# An antibody Fv against a YukD-family secretion protein

This site poses a problem of mixed chemistry: nonpolar and aromatic side chains on its strands lie beside acidic loop residues, and covering the former risks stripping water from the latter. The target is a YukD-family type VII secretion protein from Bacillota, or possibly one domain of it. All structures and binding changes here are predictions, not measurements.

Target sequence: MDERVLVEVYVPAAGKYLEILLPVQAQLRSLHIYVAQLLEQTWGLKENSLADCCWYLEQQDILPNFQLTVQEAGIRNGERIVLL

Starting Fv: VH: QVQLVQSGAEVKKPGASVKVSCKASGYRFTKLLLHWVRQAPGQRLEWMGWIVFNFGYAKYSQKFQGRVTITRDTSASTAYMELSSLRSEDTAVYYCAGFRLKSPNAGAFDYWGQGTLVTVSS VL: DIQMTQSPSTLSASVGDRVTITCRASQSINTVLAWYQQKPGKAPKLLIYDYNKLQSGVPSRFSGSGSGTEFTLTISSLQPDDFATYYCQQGGLSLITFGQGTKVEIK

Co-folded model of the target and the binder:
């Protein structure tokens, strides 16, 4: 229920990354909303500049379905997620 | 729909470089992930690398790392592939090809340029 | 690297024939597999994505199937427009490899 995975979220457009804990049971669609807003606020980016990004799971070389949960997408500790 | 139009054929000598252009147009072309793929005469397609058009993030095939540079100019709506230190075995048709991010067929090449023949001969 | 091997390399067939082309991977792959048609002097055209999903505008006589290491492209009733070379592609965004091609010729 409260299990989390530590991931690296990299944004090429900003040239920056942040390590974020993701709950394994949360859907990627919902998490993207929070992750995008967190990164925008943390880095001072224009509001909603990351809202239309998709996730690229670099080690898996896939663009996961946003309806999946973190667990269903196979996202584990040390995953590098690139926002494209 | 997205359209991709490439620069014309080139003839080069061994050791030279070539820069092929790919002009993109159409609905939301900035959301393209563009690949460069080549095909030597009678051979299979060979992947070289990709670029996200909107912000220029690129990745390269290990085979071509060090010889290929993929860039884009958003004001010209154009992506570029430059291949250096040309050899005769680099003779091929070079294609830009890709898909729109978040499309159902992402990962498959939905859009193709017409191809650019590059001939490397002494 | 994952090697893709197509069979047969060349296939002779008549209009109306059922044609099957096989693509075999050197190791198990996920379902991110595509099929392309290419005619001489032209860019490839996407037929099938995600191993079994038909691209918009492609005739329903084309279909894809498979899993693991073996995938097939089937043309249920060959038409004159279908004489071409066919390629499979595995890979998502990076580490993409193509089969060597299957040329479908008129018998």

Binder residues are marked VH or VL, and unmarked residues belong to the target. Numbering is sequential along each chain and follows no antibody scheme. Each trial edits the baseline, the best design so far, and its edits carry forward only where stated.

## The strand face around target Y56 and L84

Trial 1 combines VH F55N, VH L101T and VL L93R. VH F55 rests on P12, A13 and L84, and VH L101 on C54 and L84. VL L93 covers Y56 and L63 while its backbone hydrogen-bonds to D61. The edits are predicted to weaken binding greatly. The variant cannot be placed reliably, so its contacts are unknown; making three nonpolar side chains polar probably removes too much packing at once.

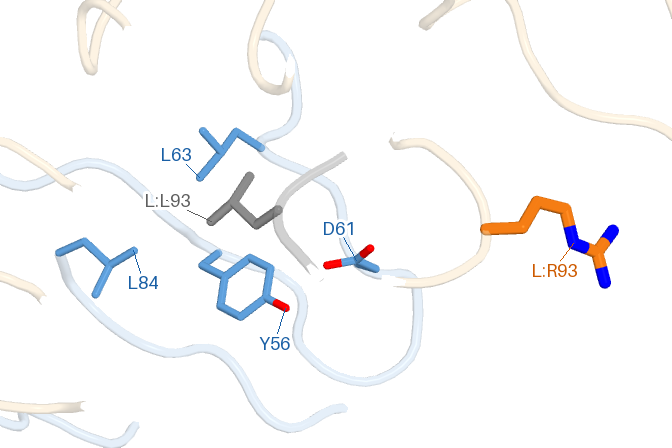
VL L93R laid onto the earlier pose, with the old side chain gray, the new one orange and target Y56, D61, L63 and L84 blue. Here and below, any dashes link polar atoms that lie close in one sampled model; some don't hold up in repeat predictions, and the text doesn't count them.

Trial 2 pairs VH F55I, on the P12, A13 and L84 patch, with VL S94I, where the serine's backbone bonds to D61. Predicted binding is essentially unchanged. VH I55 only grazes P12 and A13, VL I94 keeps the backbone bond, and VH K31 moves from D52 to L84. The phenyl ring seems dispensable here, perhaps because the lysine compensates.

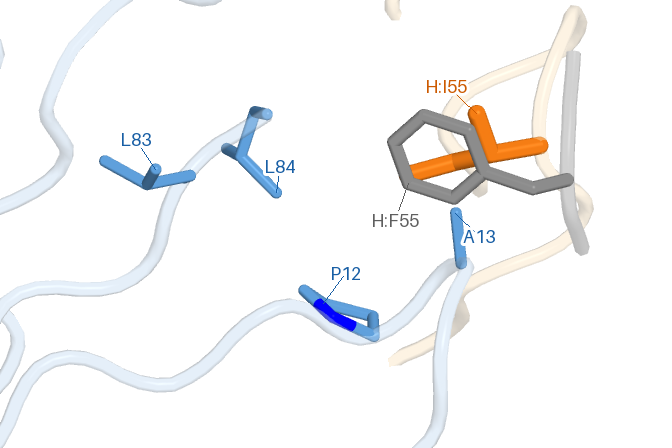
VH F55I beside target P12, A13, L83 and L84.

Trial 3 makes VH W50F, VH F55M and VL L93W. VH W50 brushes Y56, VH F55 covers its nonpolar patch, and VL L93 meets Y56, L63 and D61. Predicted binding weakens. VH F50 has no lasting contact, VH M55 keeps only L84, and VL W93 packs against the same neighbours without the backbone bond to D61. Salt bridges from VH K31 to D52 and VH K59 to E58 also vanish, so lost polar pairing may be the cost.

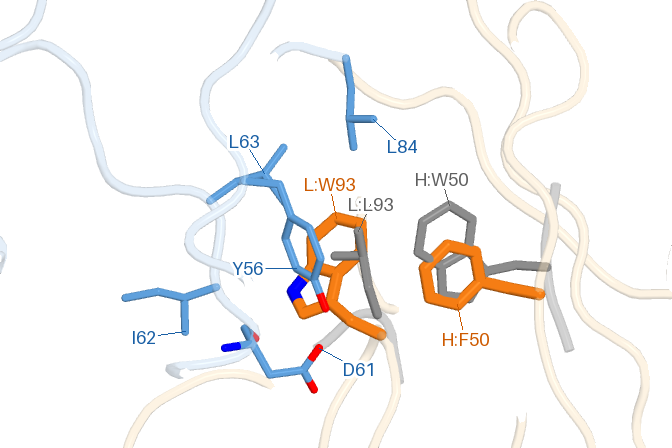
VL L93W and VH W50F with target Y56, D61, L63 and L84.

Trial 4 brings together VH F55V, VH F99I and VH L101Y. VH F55 lies on P12, A13 and L84, VH F99 skims L63, and VH L101 covers C54 and L84. The set is predicted to weaken binding. VH V55 loses A13 and VH I99 loses L63, while VH Y101 keeps the leucine's partners. Thinner packing and a broken salt bridge between VH K59 and E58 may outweigh the hydrogen bonds gained nearby.

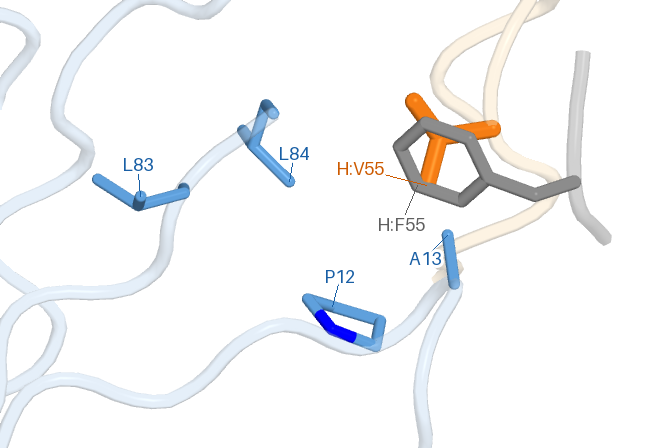
VH F55V beside target P12, A13, L83 and L84.

## The CDR-H3 tip and the CDR-H2 patch

Trial 5 makes VH P104E and VH A106S in CDR-H3, where the proline has no steady partner and the alanine grazes L63. The pair is predicted to strengthen binding and enters the baseline. VH E104 is likewise unengaged and VH S106 still only grazes L63, so the contacts do not explain the gain.

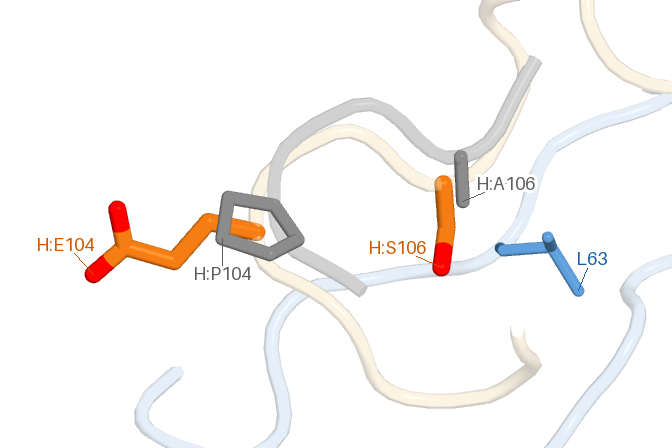
VH A106S and VH P104E with target L63.

Trial 6 tests VH F55D and VL L93K. In this baseline VH F55 touches A13 and L84, while VL L93 covers Y56 and L63 and bonds through its backbone to D61. Modelled binding is weaker. VH D55 sits on P12 and A13, and VL K93 hardly reaches Q60 and D61. The salt bridges of VH K31 and VH K59 go too, suggesting that little replaces the surrendered packing.

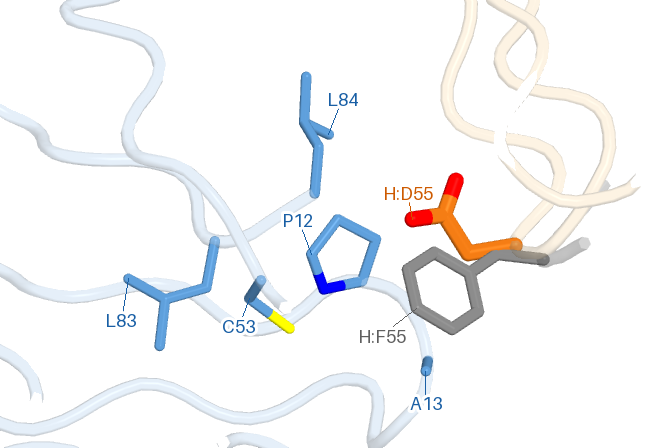
VH F55D beside target P12, A13, C53 and L84.

Trial 7 combines VH V52M, VH Y57F and VL S94A. VH V52 touches L84, VH Y57 spans Y10, P12 and L84, and VL S94 hydrogen-bonds to Y56 and, by its backbone, D61. Predicted binding weakens sharply. VH M52 retains L84, but VH F57 merely brushes E58 and VL A94 keeps only the backbone bond. Either missing hydroxyl could help position its loop, though the effects cannot be separated.

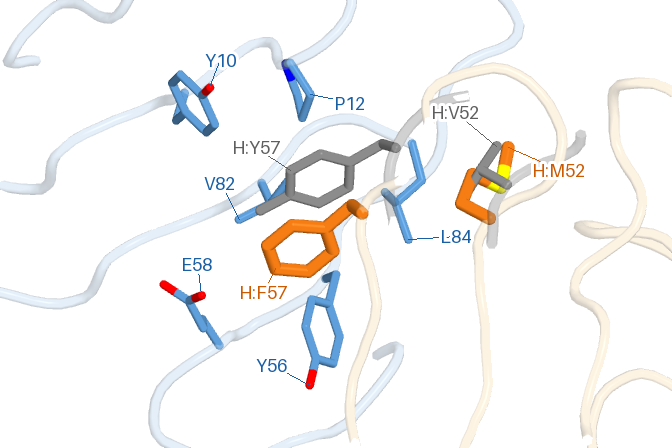
VH Y57F and VH V52M with target Y10, P12, E58 and L84.

Trial 8 makes VH K59R and VL G91A. The lysine forms a salt bridge with E58, and the glycine lightly touches D61. A large weakening of binding is predicted. The Fv shifts, VH R59 hydrogen-bonds to Y56, VL A91 has no steady partner, and VH R28 and VH K31 lose their salt bridges to D52. Replacing a flexible glycine may reshape CDR-L3, although the arginine could contribute.

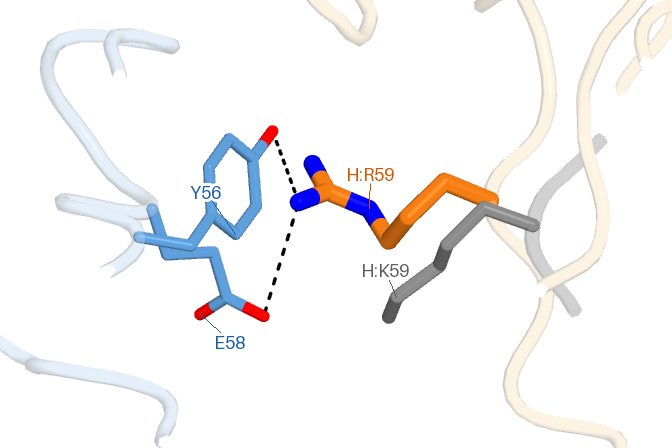
VH K59R with target Y56 and E58.

Trial 9 pairs VH F55Y, at the contact with A13 and L84, with VH Y57S, at the contact with Y10, P12 and L84. These edits are predicted to weaken binding greatly. VH Y55 covers P12, A13 and L84, but VH S57 only grazes P12 and the binding pose moves. Serine is probably too small to span the surface that the tyrosine covers.

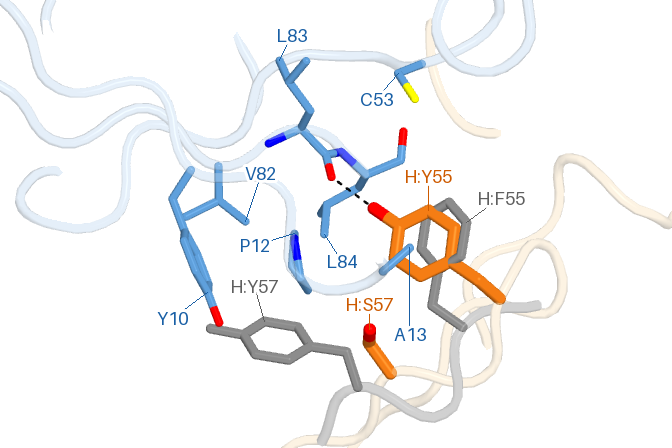
VH F55Y and VH Y57S with target Y10, P12, A13, V82 and L84.

## The target loops around D52, D61 and F66

Trial 10 makes VH K102S, VH G107N and VL L95S. VH K102 packs against D52 and C54, pairing with both the charge and the backbone of D52. VH G107 has no steady contact, and VL L95 skims D61. Predicted binding strengthens, and all three edits join the baseline.

VH S102 only brushes C54 and VH N107 stays unengaged, but VL S95 hydrogen-bonds to D61 through backbone and side chain. VH S103 now packs against F66 and bonds to it backbone to backbone, while VH E104 meets N65. A hydroxyl suits an aspartate better than leucine does, and this, with the new CDR-H3 contacts, plausibly repays the lost salt bridge.

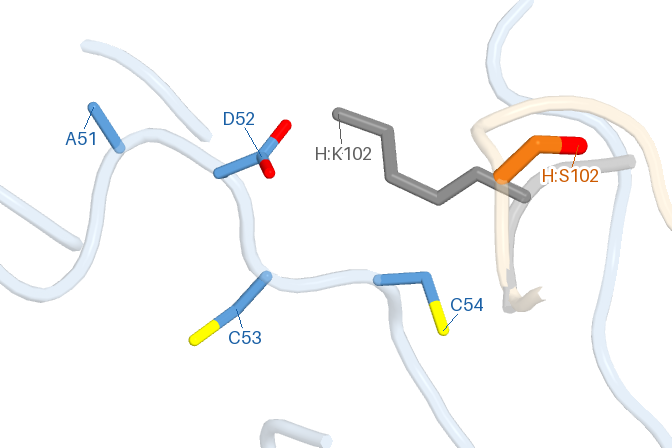
VH K102S with target A51, D52, C53 and C54.

Trial 11 applies VH F55D and VL L93K. VH F55 now lies on A13, C53 and L84, and VL L93 covers Y56 and L63 with its backbone bonded to D61. The pair is predicted to strengthen binding and is carried forward.

VH D55 rests on P12 and A13, while VL K93 packs against D61 and bonds to the Q60 backbone. VH K59 switches its salt bridge from E58 to D61, and VH Y57 gains Y56. The same edits weaken predicted binding in trial 6, so their value depends on the trial 10 edits. Possibly VL S95 holds CDR-L3 where the new lysine can engage the acidic loop.

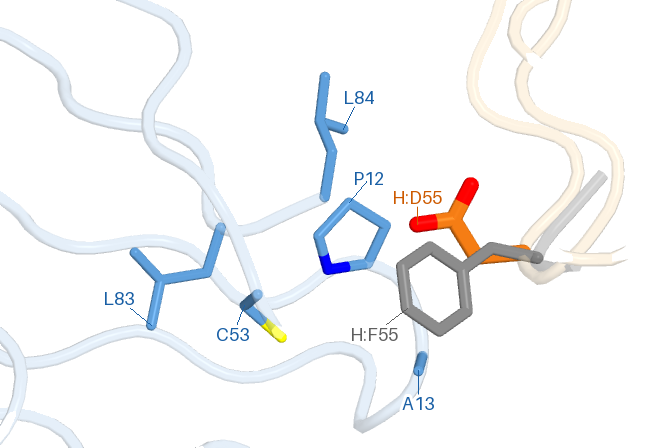
VH F55D beside target P12, A13, C53 and L84.

Trial 12 tests VH K59R and VH S103F, which replace a lysine paired with D61 and a serine lying against F66. Predicted binding stays about level. VH R59 turns to Y56, and VH F103 adds C54 while keeping the packing and backbone bond at F66. VH L101 loses C54, so gains and losses may cancel. Unlike in trial 8, the arginine comes with no net penalty.

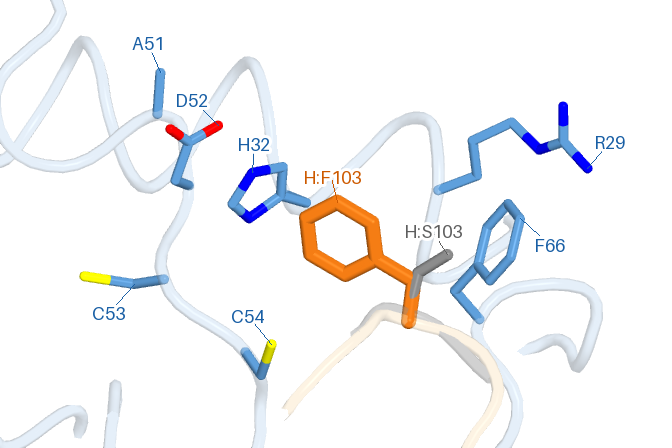
VH S103F with target R29, D52, C54 and F66.

## Contacts around target R29, E58 and D61

Trial 13 makes VH E104T and VL S94R. VH E104 now forms a salt bridge with R29 and touches N65, while VL S94 bonds to D61 through backbone and hydroxyl. Binding is predicted to weaken greatly. VH T104 disengages; VL R94 keeps the backbone bond and packs against Y56, D61 and L63, while VH L101 loses C54 and L63. The missing charge pair and crowding by the arginine are both plausible causes.

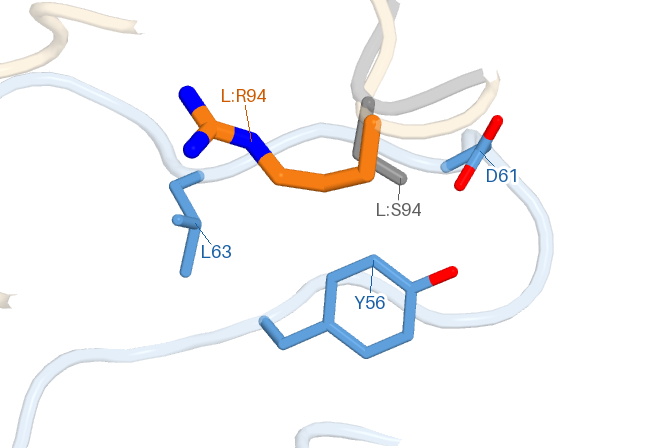
VL S94R with target Y56, D61 and L63.

Trial 14 combines VH Y57H and VL S94G. The tyrosine spans Y10, P12, Y56, V82 and L84 and hydrogen-bonds to E58, and the serine holds D61. Modelled binding is far weaker. No dependable pose emerges, so the reason is conjecture: histidine offers less nonpolar surface, and glycine removes a hydroxyl while loosening the loop.

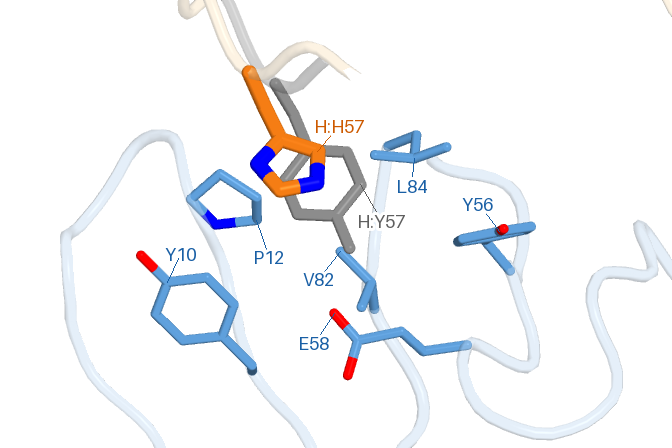
VH Y57H laid onto the earlier pose, with target Y10, P12, Y56, E58, V82 and L84.

Trial 15 makes VH K59Y and VH E104L, at residues that form salt bridges with D61 and R29 respectively. The edits are predicted to weaken binding severely. The complex is too uncertain to read contacts from, but neither new side chain is charged, so losing those pairings is a likely cause.

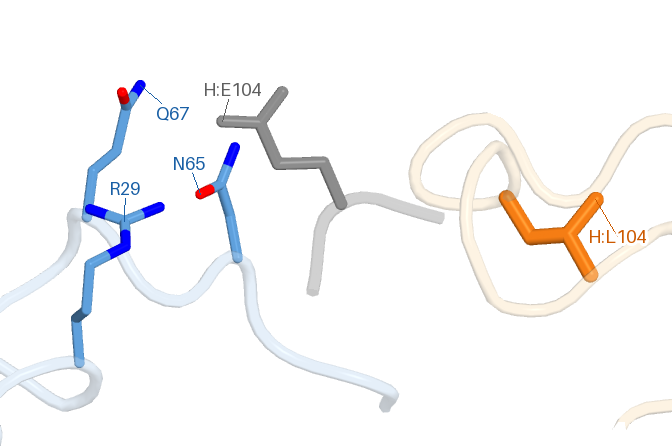
VH E104L laid onto the earlier pose, with target R29, N65 and Q67.

Trial 16 pairs VL G92M with VL S94D. The glycine grazes D61 and I62, and the serine hydrogen-bonds to D61. Predicted binding weakens greatly. VL M92 adds no contact, while VL D94 keeps the backbone bond and touches L63 but puts its carboxylate close to that of D61. Repulsion probably contributes, as may the lost salt bridge between VH R28 and D52.

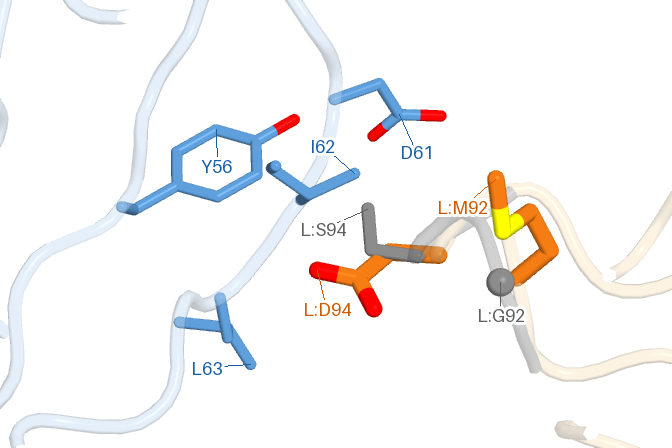
VL S94D and VL G92M with target Y56, D61, I62 and L63.

Trial 17 makes VH R28P and VH E104P, replacing the salt-bridge partners of D52 and R29. The pair is predicted to weaken binding. Neither proline holds the target, and the hydrogen bonds from VH K31 to D52 and VH S103 to F66 disappear. Beyond removing charge, proline may constrain these loops enough to misplace neighbouring residues.

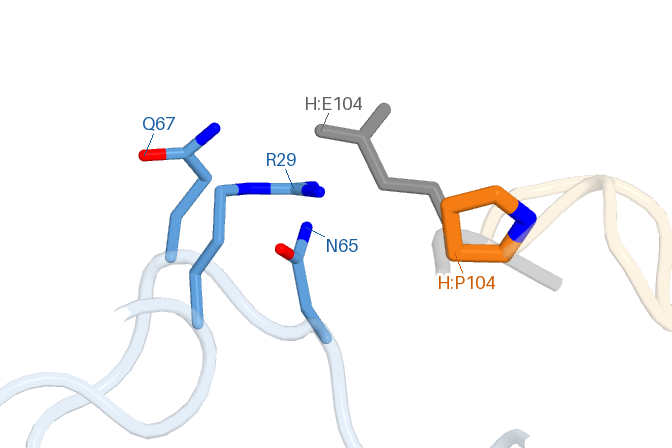
VH E104P with target R29, N65 and Q67.

## The whole interface

The best design is that of trial 11, predicted to bind far more strongly than the start, with a confidently modelled interface. It carries VH F55D, VH K102S, VH P104E, VH A106S, VH G107N, VL L93K and VL L95S.

Final Fv: VH: QVQLVQSGAEVKKPGASVKVSCKASGYRFTKLLLHWVRQAPGQRLEWMGWIVFNDGYAKYSQKFQGRVTITRDTSASTAYMELSSLRSEDTAVYYCAGFRLSSENSNAFDYWGQGTLVTVSS VL: DIQMTQSPSTLSASVGDRVTITCRASQSINTVLAWYQQKPGKAPKLLIYDYNKLQSGVPSRFSGSGSGTEFTLTISSLQPDDFATYYCQQGGKSSITFGQGTKVEIK

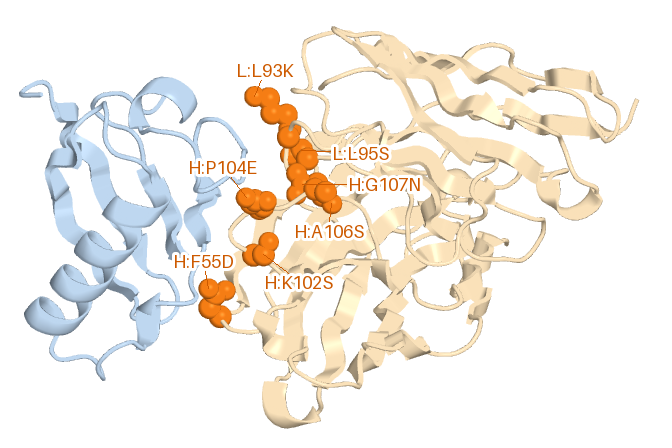
The whole final complex, with the target pale blue, the binder pale orange and side chains that differ from the start as orange spheres.

The predictions favor a nonpolar centre with matched polar partners around it, though every trial changes several residues and single-position preferences remain inferences. The centre calls for a tyrosine at VH 57, spanning the strands and bonding to E58, supported by VH W50 on Y56, VH V52 on L84, and VH L101 on C54, L63 and L84. VH 55 need not be aromatic.

Around D61, they favor small hydrogen-bond donors at VL 94 and VL 95, with lysines nearby at VH 59 and VL 93. The latter, paired with VH D55, helps only once the trial 10 edits are present. Elsewhere they favor an acid at VH 104 facing R29, basic residues at VH 28 and VH 31 facing D52, and a VH 103 backbone able to pair with F66. They argue against shrinking VH Y57, putting an acid beside D61, removing the charge of VH E104, or stripping several nonpolar contacts at once.